# A minibinder against a bacterial acetyltransferase

The starting design was a 75-residue minibinder that laid three strands of its sheet against a helix of the target, a bacterial acetyltransferase. All structures and binding effects described here were computed, and none has been tested by experiment.

The target sequence: MEGEVNLKNILKNLNPSLNEGRYVYCTVDNIDEIPFSKILFLFKETESITVVLRKEDAEAMNLGFSYVASWITLEVHSSLSAVGLTAKFSQALSDAGISCNVVAAYFHDHIFVDEKDEVKAIGVLNGLKR

The starting binder: GEYYEVDGVIVYVSDYEDADGNPMAALMAKDPNGKVVAADPVPRDEARAVAREIIRLYLEERGRTPDFSGFEPRQ

Modelled complex:
Amino acid sequence: MEGEVNLKNILKNLNPSLNEGRYVYCTVDNIDEIPFSKILFLFKETESITVVLRKEDAEAMNLGFSYVASWITLEVHSSLSAVGLTAKFSQALSDAGISCNVVAAYFHDHIFVDEKDEVKAIGVLNGLKR
Amino acid sequence: GEYYEVDGVIVYVSDYEDADGNPMAALMAKDPNGKVVAADPVPRDEARAVAREIIRLYLEERGRTPDFSGFEPRQ
């Protein structure tokens, strides 16, 4: 009961915000290949380093990519221990046919969707406020 | 996708179904500088009227009289 009530309150204040620009997922073997100021976020994997950056910057550096994303920030403050929040908005996007990539950061959760789904994703997320 | 445009204000429309299967329209309105000024979803059959109202309010608050002659969606 208490956890479900907290989730409903979080969803009412979700406030998705569309960030400027287009973002791509690339890999590099040496992080020094990319100026730190251009990196939105990275993840060290066994195979290589995943780096997310602006599309135009990746193009200028001749980095390959196949996925062009829009970056949505959930303005509600992140709770790394909140039960069910990620499942709720991921399910809503999935039900609308939208594949999403979620990044749980210190202050906020962030969602990356294919640029073609930008408008629909924002609408679906705002619909959760009800 | 589908959009409406009047005097530099653009309202994008994307169809979806909500969790209960109701037809919905995700609306995203941008001002002439590309700033998002409205983004709430509406029932699909209200999309045109709400898009028009968003544009009217935005322009009239800024001293402009919107011209809705030929107000039709574009692709």
């Amino acid at each position: 009961m208490e956890g479900e009530v907290n989730l409903k309150n979080i969803l009412k204040n979700l406030n998705p915000s569309l960030n400027e620009g287009r973002y791509v997922y690339c890999t590099v073997d040496n992080i020094d290949e990319i100026p730190f100021s251009k990196i939105l976020f990275l993840f060290k994997e066994t195979e290589s380093i995943t780096v997310v950056l602006r599309k135009e910057d990746a193009e200028a550096m001749n980095l390959g990519f196949s996925y062009v994303a829009s970056w949505i920030t959930l303005e509600v403050h992140s709770s790394l221990s909140a039960v069910g929040l990620t499942a709720k908005f991921s399910q809503a996007l999935s039900d609308a046919g939208i594949s999403c990539n979620v990044v749980a950061a210190y202050f906020h959760d962030h969602i990356f969707v294919d640029e073609k789904d930008e408008v629909k994703a924002i609408g679906v997320l705002n619909g959760l406020k009800r | 996708g589908e959009y409406y445009e009047v005097d530099g204000v653009i309202v994008y429309v994307s169809d979806y179904e909500d969790a209960d299967g109701n037809p919905m329209a995700a609306l995203m309105a941008k001002d002439p500088n590309g700033k998002v000024v409205a983004a709430d979803p509406v029932p699909r059959d209200e999309a045109r009227a709400v898009a028009r109202e968003i544009i009217r309010l935005y322009l009239e608050e800024r001293g402009r009289t919107p011209d809705f002659s030929g107000f039709e969606p574009r692709q």

On the binder's second strand, Y12, S14 and Y16 lay along target residues V119, K120 and V124. On the third, A26 met target V119 and K120, while M28 reached a hydrophobic patch of L18, V119 and I122. On the fourth, the backbone of A39 hydrogen-bonded to target N126, and P41 rested against target G123 and N126. Each mutant was made from the best design so far, the incumbent, and compared with it.

1. Y12M, in the binder's second strand, ranked about the same as the starting design and was not kept. Methionine leaned on target V119 as tyrosine had, suggesting that this contact needed a nonpolar surface but no aromatic ring.

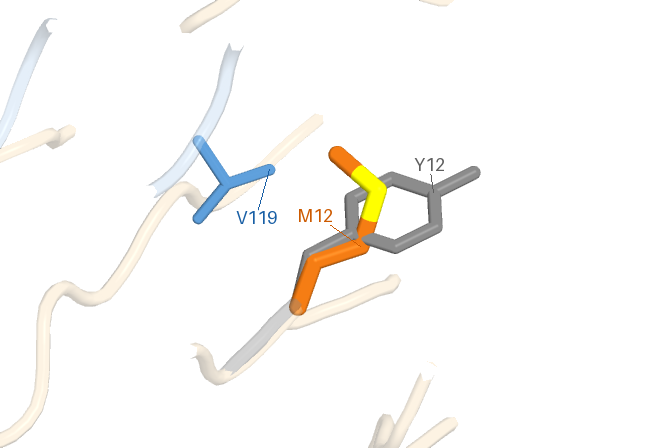
Binder mutation Y12M beside target V119, with the old side chain in gray, the new one in orange and the target in blue. Dashes in these pictures mark polar contacts in a single prediction; the text follows the consensus of the predictions, so the two can differ.

2. S69D, in a binder loop, brought a large predicted loss. Serine had made no lasting contact with the target, yet with aspartate the binder could not be placed reliably. The contacts did not explain this result.

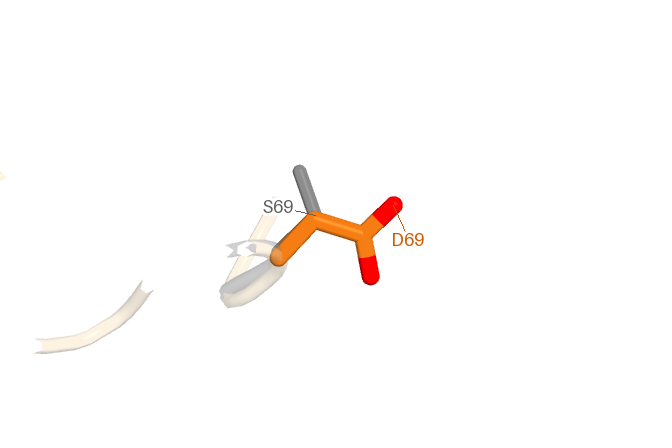
Binder mutation S69D, overlaid on the earlier design's pose, with no target residue near enough to draw.

3. With S14E, in the second strand, predicted affinity fell sharply. Serine had fitted against target V119 and K120, whereas the mutant found no convincing position on the target. Glutamate might have paired with the lysine, but there was probably too little room for it.

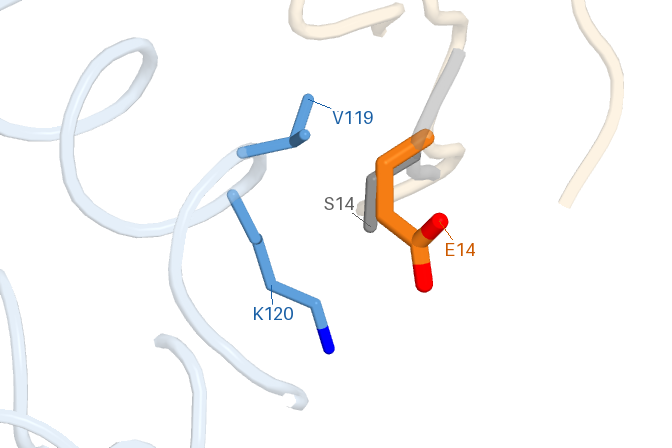
Binder mutation S14E with target V119 and K120.

4. S14N ranked far worse than the incumbent. The serine's fit against target V119 and K120 again gave way to an uncertain binding mode. Since asparagine is neutral, size or shape seemed a likelier problem at this position than charge alone.

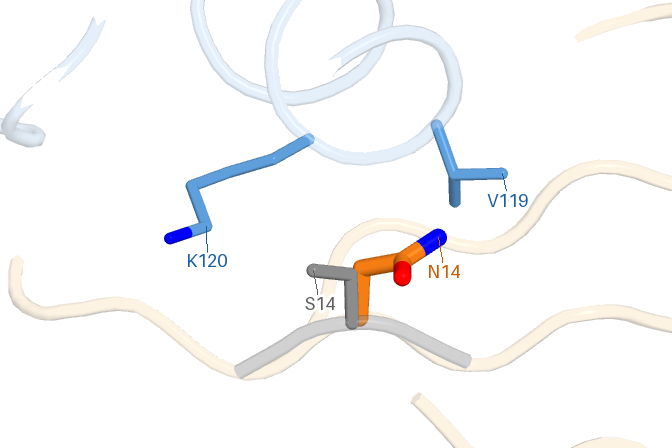
Binder mutation S14N, overlaid on the earlier design's pose, with target V119 and K120.

5. P41A, in the fourth strand, produced a large predicted gain and became the incumbent. Proline had rested on target G123 and N126; alanine formed a backbone-to-backbone hydrogen bond with G123. Proline lacks an amide hydrogen, so removing its ring plausibly both supplied a donor and let the strand approach the helix. Binder A39 traded its hydrogen bond for packing against target I122 and N126, and binder A19 reached target D95. Meanwhile, binder A26 left target V119, and binder M28 left target L18.

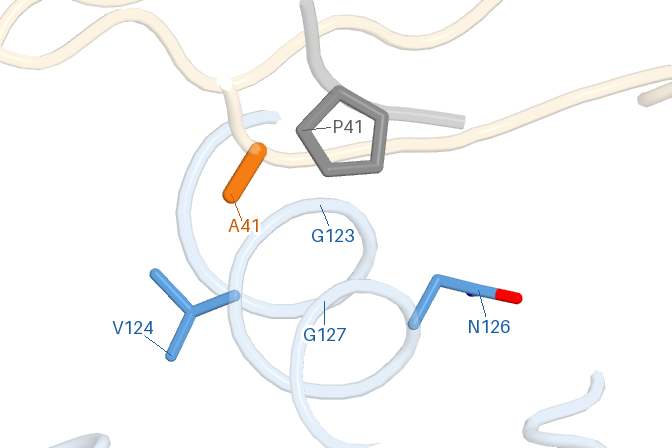
Binder mutation P41A with target G123, V124, N126 and G127.

6. S69D, now made in the design carrying A41, left predicted affinity essentially unchanged and was not kept. Neither loop residue engaged the target consistently. Its earlier cost may have reflected a less secure starting interface.

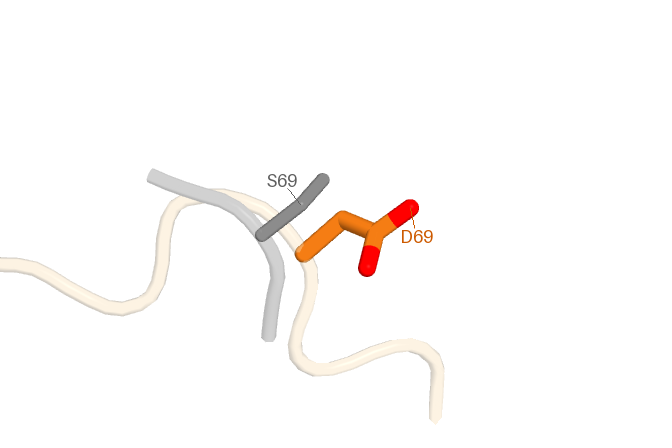
Binder mutation S69D, with no target residue close enough to show.

7. E2M, in the loop at the binder's N-terminus, gave neither a predicted gain nor a loss, and the incumbent stayed. Neither residue held a contact with the target, so the new hydrophobic side chain apparently had nothing there to bury against.

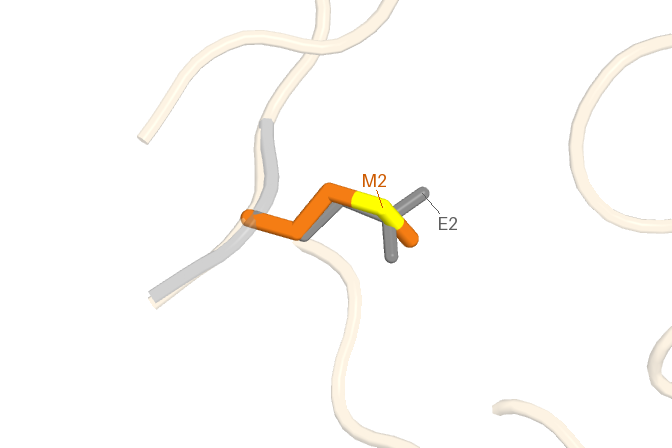
Binder mutation E2M, with no target residue within drawing range.

8. D15V, in the second strand, ranked level with the incumbent and was set aside. Aspartate and valine each only grazed target K120. Side chains alternate along a strand, so this one, between binder S14 and Y16, probably pointed away from the interface.

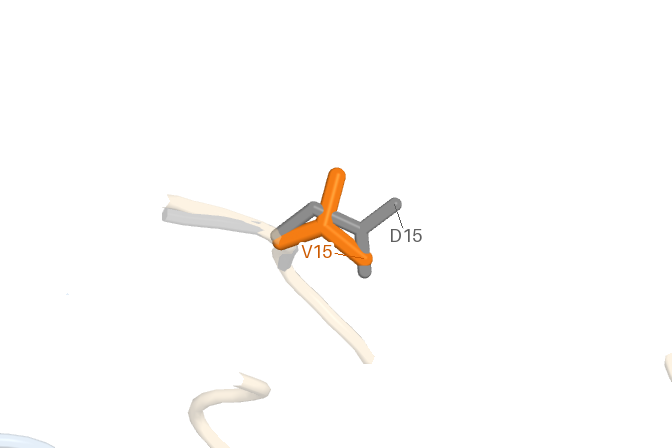
Binder mutation D15V, with no target residue near enough to draw.

9. A26L, in the third strand, caused a large predicted loss. Leucine kept alanine's contact with target K120, but binder Y12 came away from target V119, and binder S14 from both V119 and K120. The returning backbone hydrogen bond from binder A39 to target N126 did not compensate. The bulkier side chain seemed to prop the neighboring strand off the helix.

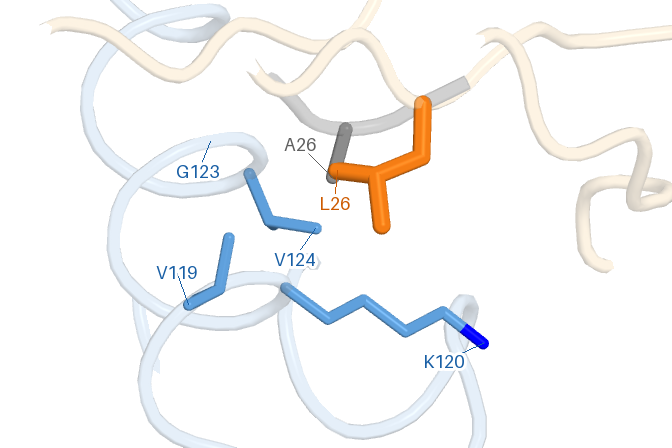
Binder mutation A26L with target V119, K120, G123 and V124.

10. A41M, in the fourth strand, ranked far worse. Where alanine had allowed the backbone hydrogen bond with target G123, methionine left the binder without a dependable placement. A helical glycine offers a surface that a partner can approach closely, and a long side chain probably prevented that approach.

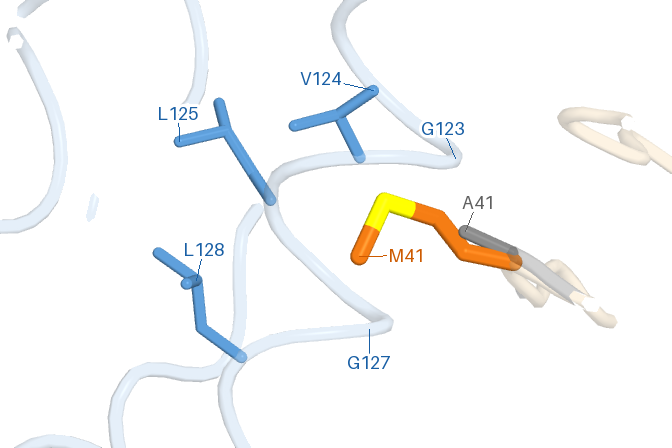
Binder mutation A41M, overlaid on the earlier design's pose, with target G123, V124, L125, G127 and L128.

11. With A41S, predicted affinity fell steeply. Serine touched target G123 and N126, hydrogen-bonded to the G123 backbone, and used its own backbone to bond with target R130. However, the direct backbone-to-backbone bond was gone, along with the packing of binder A19 and A39. Added contacts from binder Y16, A26 and M28 did not make up the difference. Even a hydroxyl group appeared enough to shift the sheet into a poorer arrangement.

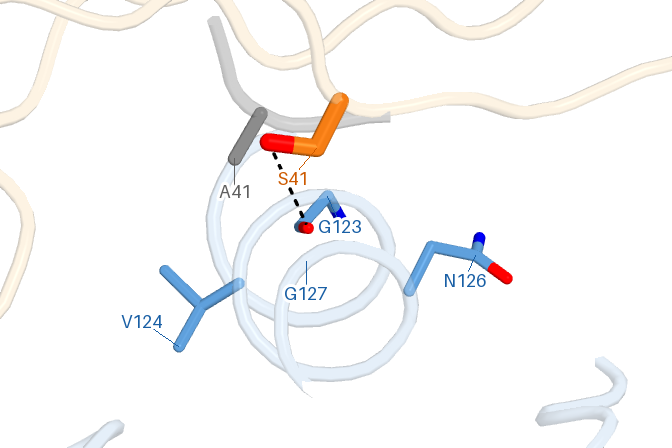
Binder mutation A41S with target G123, V124, N126 and G127.

12. L27T, in the third strand, made no real difference to the ranking and was not carried forward. Both residues merely brushed target G123. Lying between binder A26 and M28, this side chain likely faced the other side of the sheet.

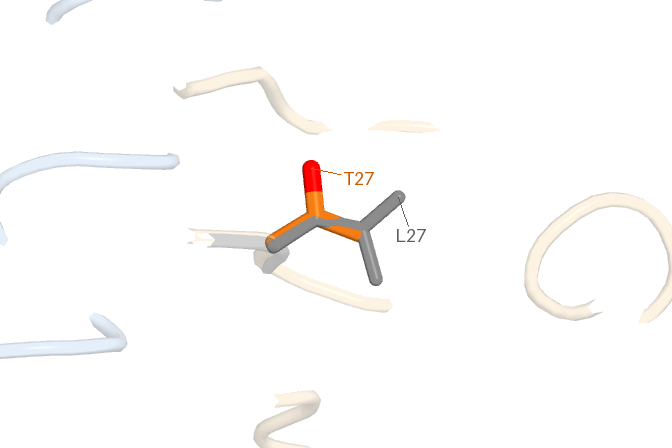
Binder mutation L27T, with no target residue close enough to show.

13. S14P, in the second strand, led to a large predicted loss. Proline retained serine's contacts with target V119 and K120, and binder A26 added one with target G123, so the contacts alone offered no explanation. Proline's ring and missing amide hydrogen suit strands poorly, and like glutamate and asparagine it is larger than serine.

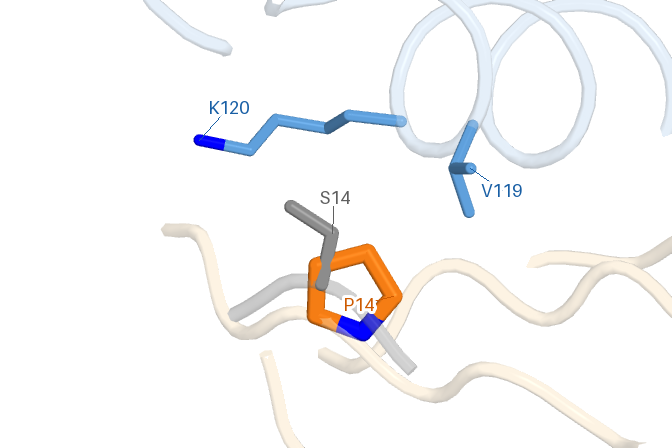
Binder mutation S14P with target V119 and K120.

14. A39S, in the fourth strand, ranked much worse than the incumbent. Alanine had nestled against target I122 and N126, and serine exchanged that packing for a hydrogen bond to N126. Binder A41 lost its backbone bond with target G123, and binder A19 lost target D95. Binder M28 moved from target I122 to L18, while binder A26 picked up target V119 and G123. As with serine at position 41, a new polar contact seemed to come at the expense of the wider fit.

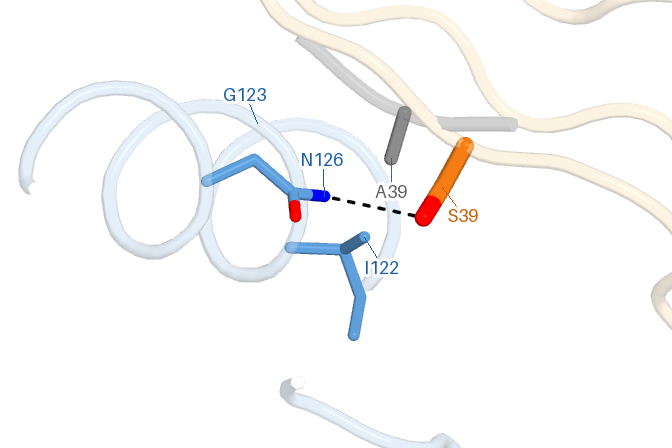
Binder mutation A39S with target I122, G123 and N126.

15. A41Q made predicted affinity fall a long way. Alanine's backbone bond with target G123 gave way to a complex with no well-defined arrangement. Polar glutamine thus fared like nonpolar methionine, which pointed to bulk as their shared problem.

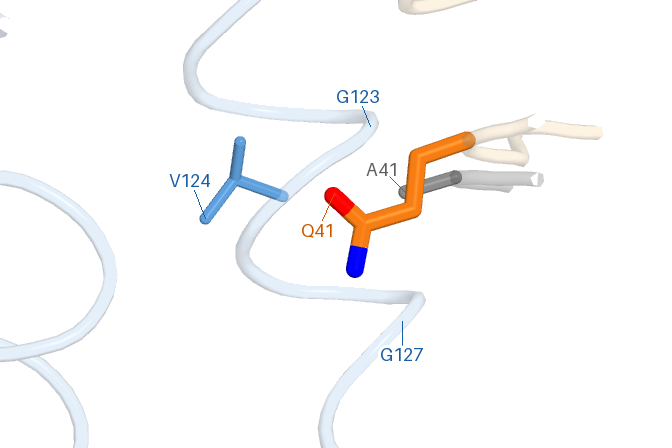
Binder mutation A41Q with target G123, V124 and G127.

16. A41G gave a predicted gain and became the incumbent. Glycine preserved the backbone-to-backbone hydrogen bond with target G123, while binder A26, V36 and D40 gained contacts with target G123, L14 and R130, respectively. Removing the methyl group probably let the sheet settle closer to the helix at target G123 and G127, though added backbone freedom may also have helped.

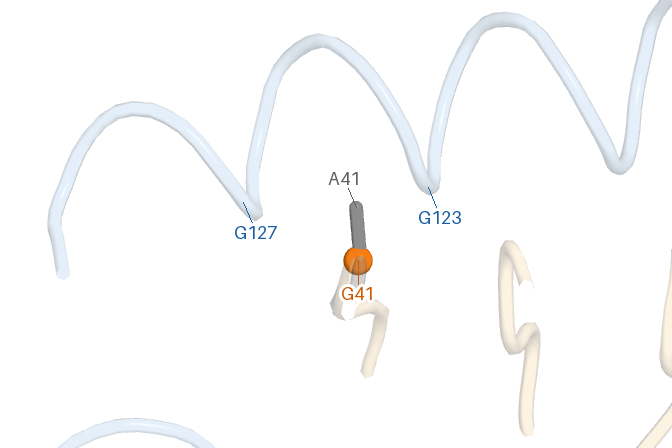
Binder mutation A41G, with the old binder overlaid on the new pose, beside target G123 and G127.

The best design overall was this one: GEYYEVDGVIVYVSDYEDADGNPMAALMAKDPNGKVVAADGVPRDEARAVAREIIRLYLEERGRTPDFSGFEPRQ

It differed from the start only by P41G, reached by way of alanine, yet it ranked far better and its interface was modeled with confidence.

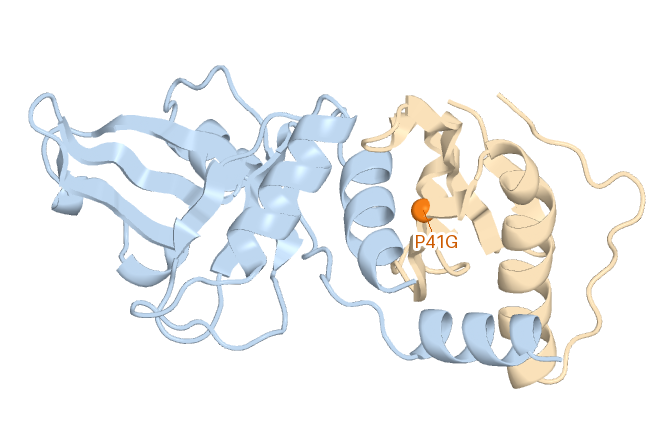
The whole final complex, with the target in pale blue, the binder in pale orange and the changed position, P41G, marked by orange spheres.

Against this target, the predictions favored a flat sheet lying close to the helix from V119 to G127. The gains came at binder position 41, where glycine ranked best and alanine next, both with a backbone hydrogen bond to target G123. Small residues were also favored at binder S14, A26 and A39.

Larger side chains surrounded that flat center. Binder Y12, for which methionine served about equally, covered target V119; binder M28 met target V119 and I122; and binder Y16 met target A96, K120 and V124. In the final model, binder V36, A38, E53 and L57 lay along the target's N-terminal stretch, including L7, L11 and L14. Binder D40 and R56 formed salt bridges with target R130 and E4, respectively. Of these surrounding positions, only 12 was tested by mutation.

The predictions disfavored added bulk at binder positions 14, 26 and 41, proline at 14 or 41, and serine at 39 or 41, even when it made a new hydrogen bond. Mutations away from the contact face brought no predicted gain.